Client: The target is the probable molybdenum cofactor guanylyltransferase from Cytophagales.

Target sequence: MINTTPYGLILTGGQSTRMGTNKSLLNYNGTPQREYLFKLLSKCCSGVFTSCREDQEVPQSLNPLTDYYNFPGPINGILSAFQAHPKESWLILAVDMPFVDEKALQFLLSHRDKRKLATCFMHSPAKFPEPLLTLWEPAAHAPLLAFAQAGNMSARAFLAQANIQTVEPYDKKILLNINYPEDMDSLL

Starting minibinder: NEEELERQMEIVMGDIRFYEALLDAGVPTDPEGRRRLSEKIRRLKRRFLRLYAALIAEEAARDARNQ

Modelled complex:
């Protein structure tokens, strides 16, 4: 088995979000989140791309990766990444997770098991995997595609029934997604 | 105290995850119900952040007293 550094993929929410928020414009601290995460992933990934629709503006400096499929939700971006580079492992990260930093990425990567379909943090106490900060292995491509083609669109549901490596987060806030940047004022 | 803040954070995070799982499963199905649940999740996330800020403040105060 070849031990290769993964590619990175930034998920920007695509066509819609549960709240109708345009996640591609998220900015928590004065720096566009897409740019921050691109630099962050570039420290541990051999290539970094930004998932987007054909009609979505993503600067070329963020290496746009246009959707190949038309599935709803984040599974679409993940499958499009596999379609574009089918032999690569993919470290997936959503833009709406403001507490993810280099330490969190390195911690996840240090627990990687290439024999499993993915490596991801496990939410406690609910005990289900976090699909929006997950390292996906190439072996996950075919079963994930079949899962989507059968009408199942939840990446979380896929991971919950798949042979995966799970990791307890050292800090629960890592997995918190924030859709409204003004809500960060609650930290004051 | 720090232990109580951490306990409250665990409870709130559990509630957030539970309600998010309902939305992901398509519950409720009506648009207004989904909007109300989304607002509830948002309020819980703000509460979590306030608890986190309080925990950081307690840790800082403890460290200052011990120096």

Consultant: Every structure and outcome here reflects a computer prediction of the interface, and none is a laboratory measurement.

Client: The first candidate is A25M, in the binder's first helix, where alanine has no steady target contact. My claim is that it and the starting design bind about equally. True or false?

Consultant: False; the variant is predicted to bind better and becomes the baseline. M25 rests against target F128 and A157, so the longer nonpolar chain probably reaches a surface that alanine cannot. Binder E10 and D24 also gain hydrogen bonds to target H123 and S154, respectively.

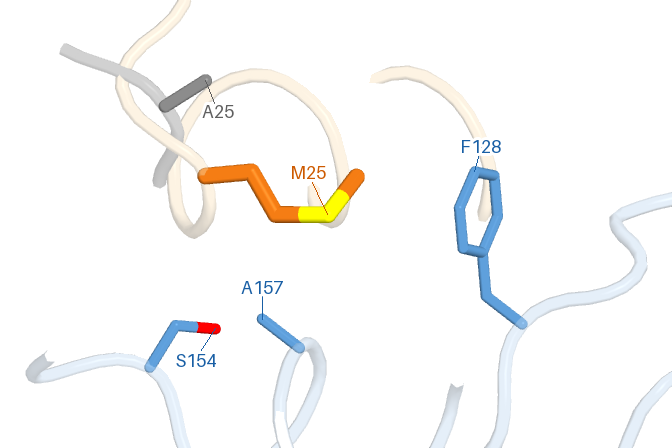
A25M is shown with the old side chain in gray, the new one in orange, and target F128, S154 and A157 in blue. Dashes in these pictures mark polar contacts in a single prediction; only those that persist from model to model count as bonds in the text.

Client: Binder E20, in the same helix, only grazes target R156 and N177. Does E20L retain less affinity than the baseline?

Consultant: Yes, far less is predicted, so E20 stays. The variant has no reliable placement on the target, leaving no contacts to interpret. Leucine may be a poor neighbor for these polar groups, however lightly glutamate touches them.

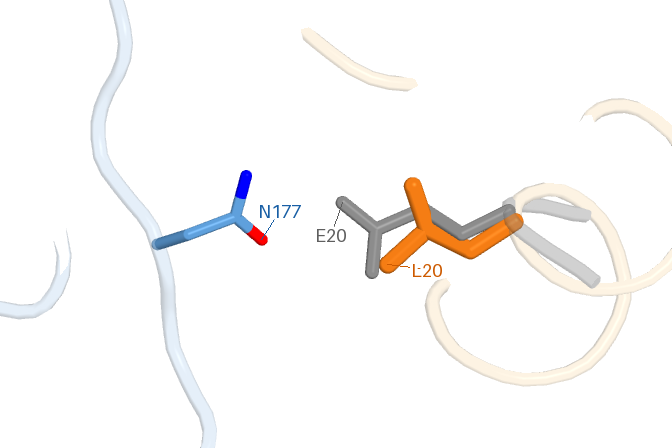
E20L is overlaid on the baseline's pose beside target N177.

Client: Binder E10 hydrogen-bonds to target H123 and forms a salt bridge with K172, while Y52, in the binder's second helix, lies against target K173 and L187. What's the binding outcome of E10D with Y52L?

Consultant: A predicted improvement, and both substitutions join A25M in the baseline. D10 keeps the salt bridge, while L52 keeps tyrosine's partners and adds target F99. Leucine may fit this largely nonpolar patch better, but neither substitution can be credited separately.

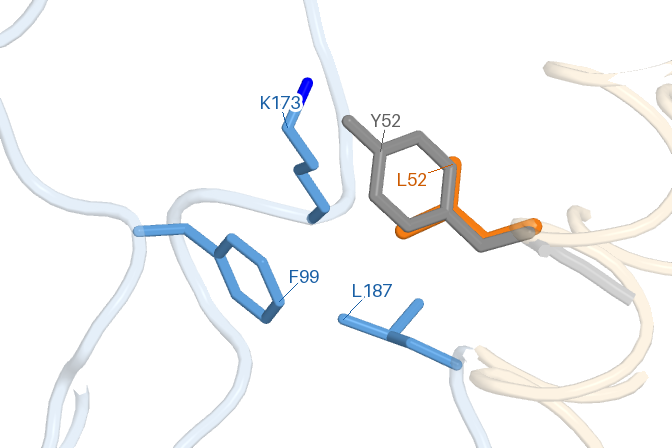
Y52L is shown with target F99, K173 and L187.

Client: In the second helix, binder R42 leans on target Y180 and forms salt bridges with E182 and D183. Is R42K expected to enhance or reduce affinity?

Consultant: It is expected to reduce it, so R42 stays. Lysine still meets Y180 but loses both salt bridges. The charge is unchanged, which suggests that arginine's reach and broad tip are what engage the two acids.

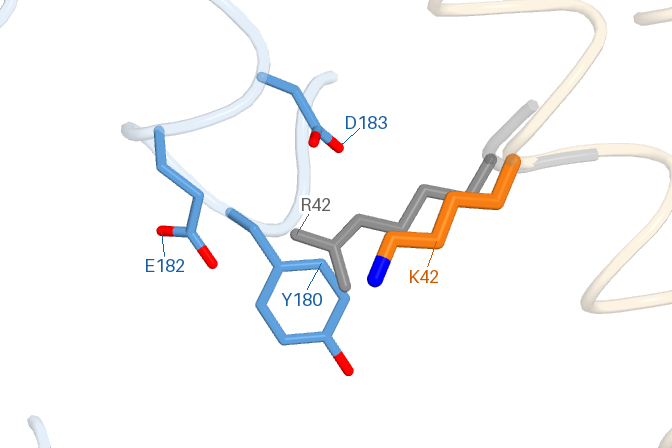
R42K is shown with target Y180, E182 and D183.

Client: Further along that helix, binder L49 sits among target F99, L176, M184, S186 and L187. I claim L49N binds about as well as the baseline. True or false?

Consultant: False; predicted binding is far worse, and leucine stays. No dependable bound arrangement emerges. Asparagine probably gives up favorable contact with water without finding enough hydrogen-bond partners in this mostly hydrophobic patch.

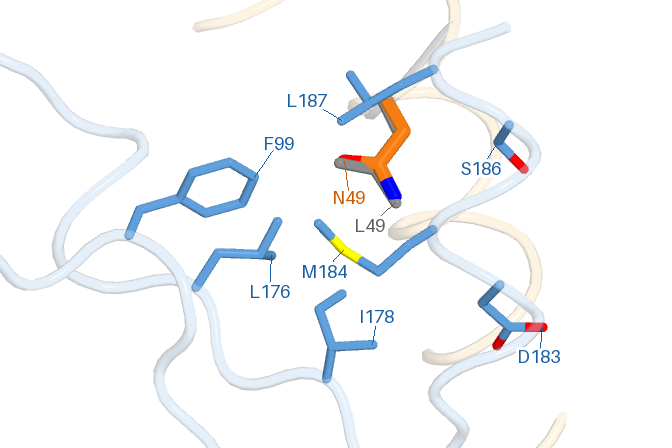
L49N is overlaid on the baseline's pose among target F99, L176, M184 and L187.

Client: In the first helix, binder R17 touches target A126, pairs with E130, hydrogen-bonds to the L175 backbone and lies near the positive R156. Does R17K retain less affinity than the baseline?

Consultant: No, it is predicted to hold far more, and R17K is carried forward. Lysine keeps the favorable contacts, adds packing against target L175 and a hydrogen bond to N177, and is no longer close to R156. Binder E20 also gains a hydrogen bond to target N177. Less repulsion and a fuller polar network plausibly explain the gain.

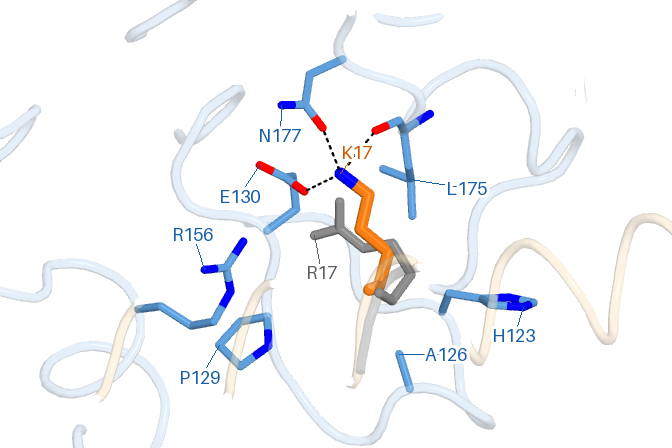
R17K is shown with target A126, E130, R156, L175 and N177.

Client: Binder F48, in the second helix, rests against target K172, K173 and L176. What's the binding outcome of F48W?

Consultant: A large predicted reduction, so F48 stays. The variant's position on the target is uncertain. Tryptophan's double ring may be too bulky for the space beside the leucine and the two lysines.

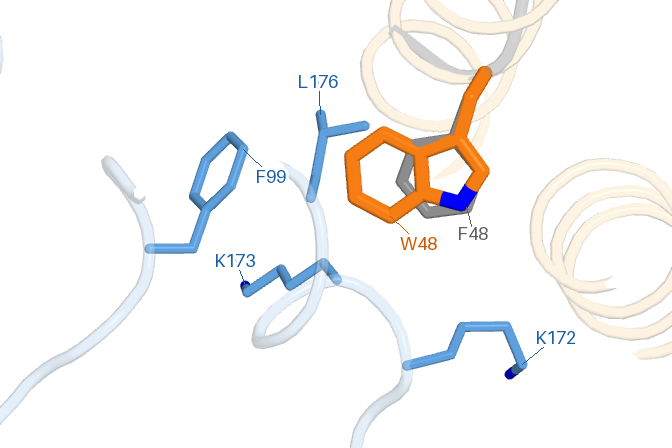
F48W is overlaid on the baseline's pose near target K172, K173 and L176.

Client: Binder F18, in the first helix, contacts target F128. Should F18L enhance or reduce affinity?

Consultant: It is expected to reduce it sharply, and the baseline stands. With no trustworthy pose, the reason is tentative, but leucine may be unable to replace the contact between two aromatic rings.

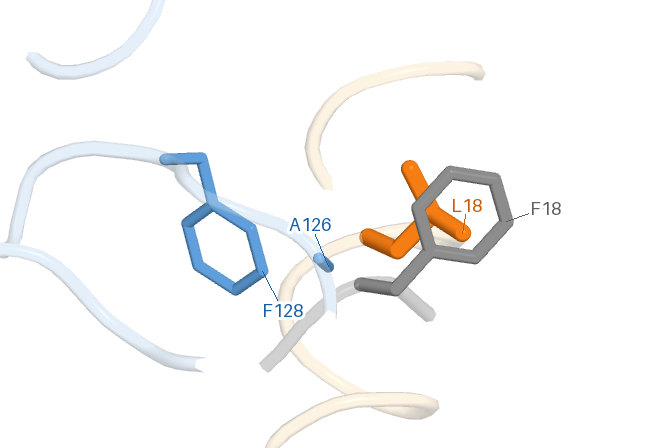
F18L is shown with target A126 and F128.

Client: Binder L49 now touches target F99, L176, D183, M184 and L187. Suppose I say L49F leaves binding about the same. True or false?

Consultant: False; modelled binding is worse, so L49 stays. Phenylalanine keeps those partners and adds target I178 and a backbone hydrogen bond to S186, but binder K45 loses its packing against target N177. The larger ring may disturb its surroundings, so extra contacts need not mean a better fit.

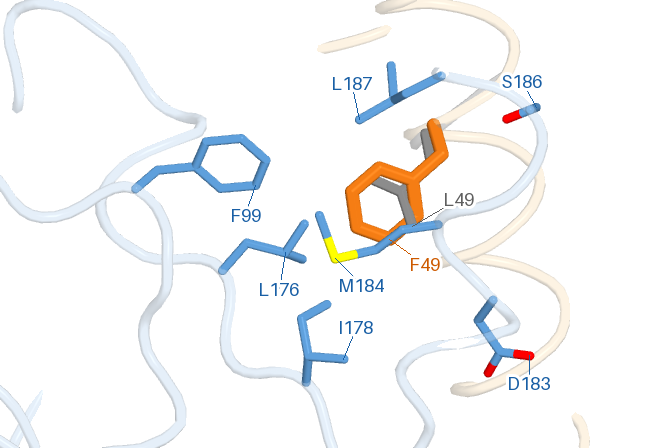
L49F is shown with target F99, L176, I178, M184 and L187.

Client: In the first helix, binder G14 makes a backbone hydrogen bond to target H123, and binder K17 engages target A126, E130, L175 and N177. Does G14S with K17Y retain less affinity?

Consultant: Yes, far less by prediction, and neither is kept. S14 only brushes target H123 and P125. Y17 finds packing and backbone hydrogen bonds around target F128 and E130, but lacks the E130 salt bridge and the N177 bond. Losing lysine's charge may matter, as may crowding at position 14; this candidate cannot separate them.

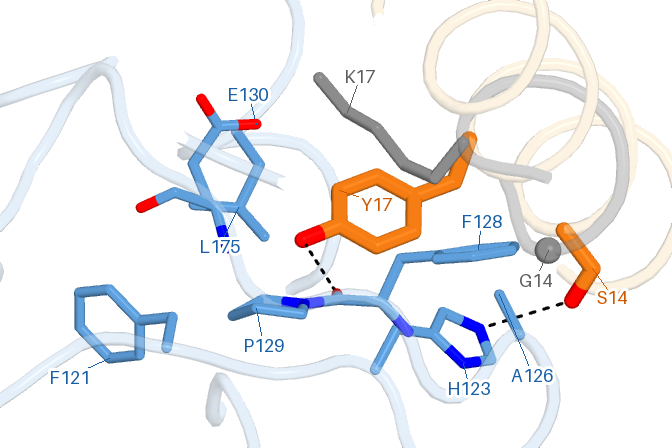
K17Y and G14S are shown with target H123, A126, F128, E130 and L175.

Client: Back to binder F48, against target K172, K173 and L176. What does F48V do to binding?

Consultant: The prediction is a large reduction, so the baseline is unchanged. The variant cannot be placed with confidence. Valine is probably too short to cover this surface, which, together with F48W, suggests a narrow size preference.

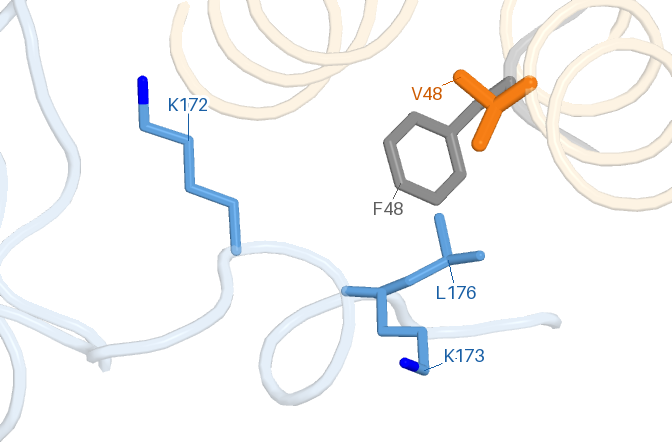
F48V is shown with target K172, K173 and L176.

Client: Binder M13, in the first helix, nestles among target H123, K172, L175 and L176. Is M13I expected to strengthen or weaken binding?

Consultant: It is expected to weaken it, so M13 stays. Isoleucine loses target L175, and binder D10 loses its backbone hydrogen bond to target H123. A flexible, unbranched chain seems to reach further into this site than one branched near the backbone.

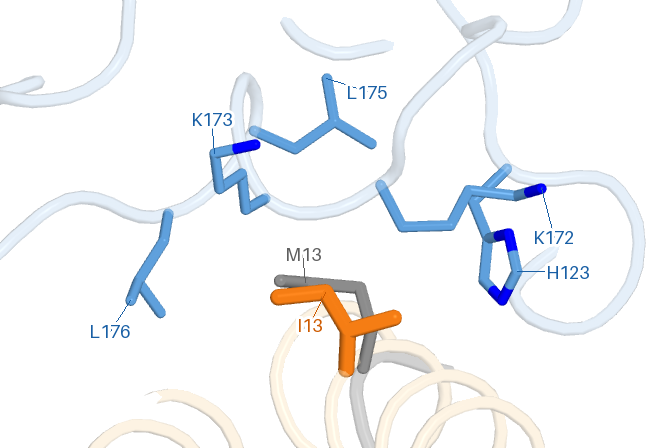
M13I is shown with target H123, K172, L175 and L176.

Client: Binder R42 engages target Y180, E182 and D183. A turn away, binder K45 touches target L176 and N177 and hydrogen-bonds to the latter's backbone. My claim is that R42V with K45R roughly matches the baseline. True or false?

Consultant: False; the pair is predicted to bind far worse and is dropped. V42 keeps only Y180, while R45 still touches L176 and bonds to N177. The binder shifts, and its L49 and L52 lose target M184 and L187, respectively. The missing salt bridges are a likely contributor, as with R42K, though K45R may share the cost.

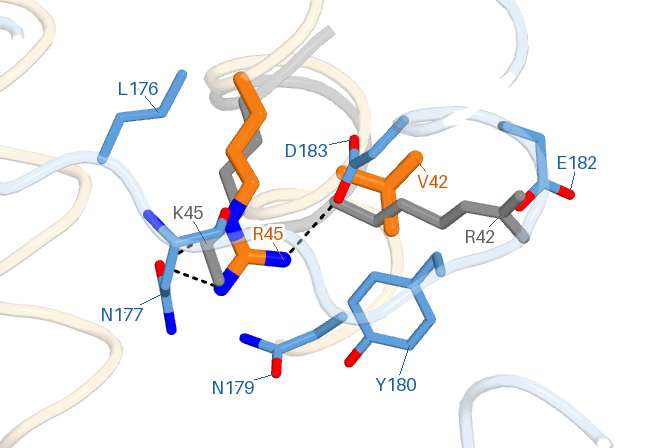
K45R and R42V are shown with target L176, N177, Y180, E182 and D183.

Client: Binder M9, in the first helix, skims target K172, and binder R50, in the second, skims target S186. Does M9I with R50E retain less affinity?

Consultant: Yes, computed affinity is far lower, and neither is kept. Neither new residue has a steady target contact, and the contacts do not explain so large a drop.

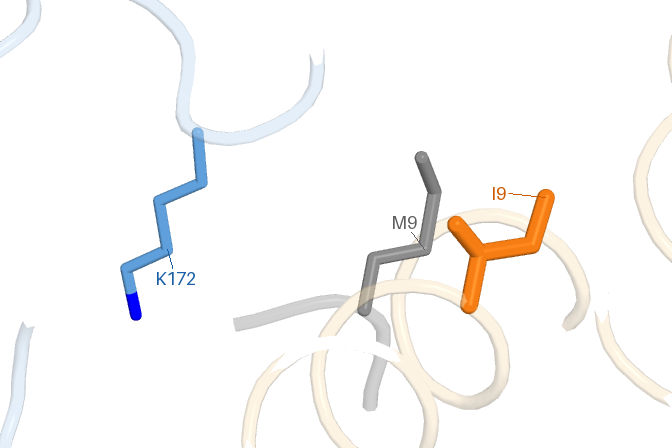
M9I is shown with target K172.

Client: Binder G14 bonds through its backbone to target H123, and binder K17 links target E130, L175 and N177. What's the binding outcome of G14N with K17R?

Consultant: A large predicted reduction, so G14 and K17 stay. N14 meets target P125 in place of the H123 bond. R17 again lies near target R156, and neither it nor binder E20 bonds to target N177. The earlier R17K result suggests that restoring arginine is costly, while the share due to G14N is unknown.

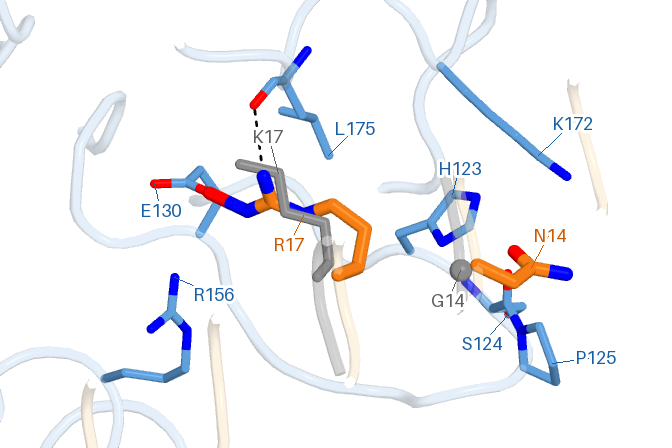
K17R and G14N are shown with target H123, P125, E130, R156 and L175.

Client: Binder K45 lies along target L176 and N177, bonding to the N177 backbone. Is K45Y expected to enhance or reduce affinity?

Consultant: It is expected to reduce it greatly, so K45 stays. Tyrosine contacts target L176, I178 and D183, but the backbone bond disappears, as does binder E20's bond to target N177. Added packing apparently cannot replace that polar network.

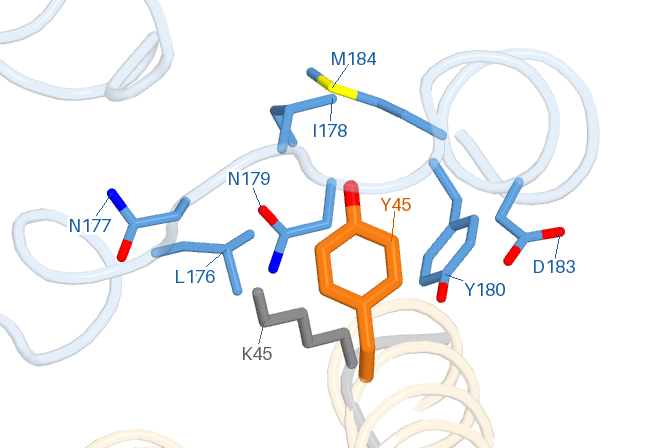
K45Y is shown with target L176, N177, I178 and D183.

Client: Binder I16, in the first helix, has only a glancing contact with target L176. I claim I16L and the baseline bind about equally. True or false?

Consultant: False; predicted binding is far worse, and I16 stays. Leucine makes no steady contact, the binder shifts, and its E20 and M25 lose contacts with target N177 and R156, respectively. Isoleucine may help seat the helix indirectly, though its own contacts leave this unexplained.

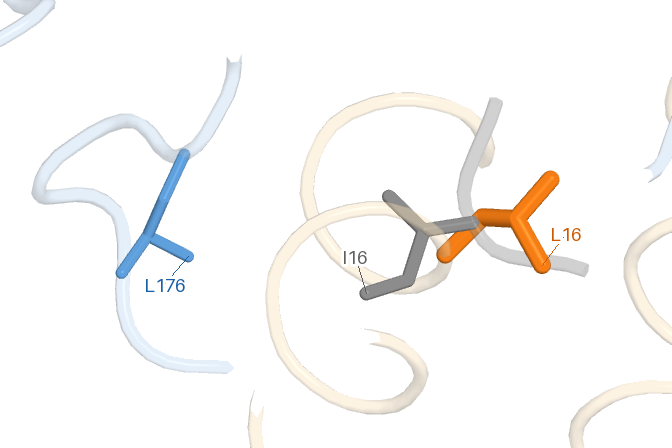
I16L is shown with target L176.

Client: Consider F48Y, where the binder's ring meets target K172, K173 and L176. Does this candidate retain less affinity than the baseline?

Consultant: Yes, it is predicted to retain less, so F48 stays. Tyrosine hydrogen-bonds to the target's K173 backbone but loses K172, and binder D10 loses its backbone bond to target H123. The penalty is smaller than for valine or tryptophan, probably because the ring size is preserved and only a hydroxyl must be accommodated.

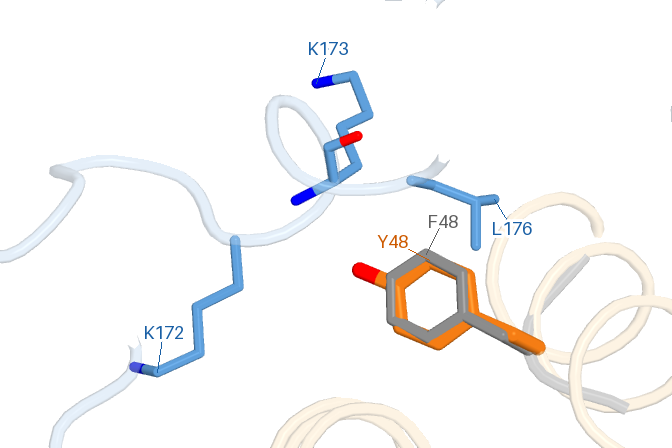
F48Y is shown with target K172, K173 and L176.

Client: Which design comes out best overall?

Consultant: The one carrying E10D, R17K, A25M and Y52L. It is predicted to bind far better than the start, with a confidently modelled interface.

Its sequence is: NEEELERQMDIVMGDIKFYEALLDMGVPTDPEGRRRLSEKIRRLKRRFLRLLAALIAEEAARDARNQ

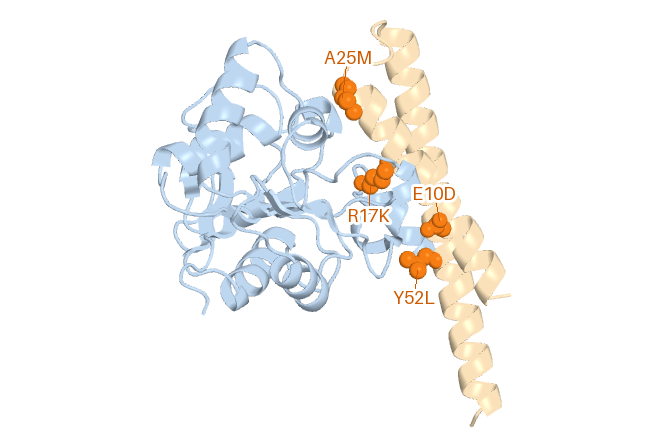
The whole complex shows the target in pale blue and the binder in pale orange, with side chains that differ from the start as orange spheres.

Client: What does this target want from a binder?

Consultant: The predictions favor closely fitted nonpolar side chains in two areas. Around target F99, L176 and L187, they favor the binder's flexible M13, the plain ring of F48, and leucine at 49. L52 also sits there, though its support comes only jointly with D10. At target F128, they favor an aromatic ring at binder position 18 and methionine's reach at 25.

For polar contacts, they favor lysine at binder position 17 for target E130 and N177, binder E20 and K45 around that same N177, and arginine at binder position 42 for target E182 and D183.

They disfavor treating lysine and arginine as interchangeable, resizing binder F48, making position 49 polar or bulkier, and trading the polar network for packing. Even lightly contacting residues such as binder I16 are best preserved, and G14 is the safer choice, although its replacements appear only alongside other substitutions.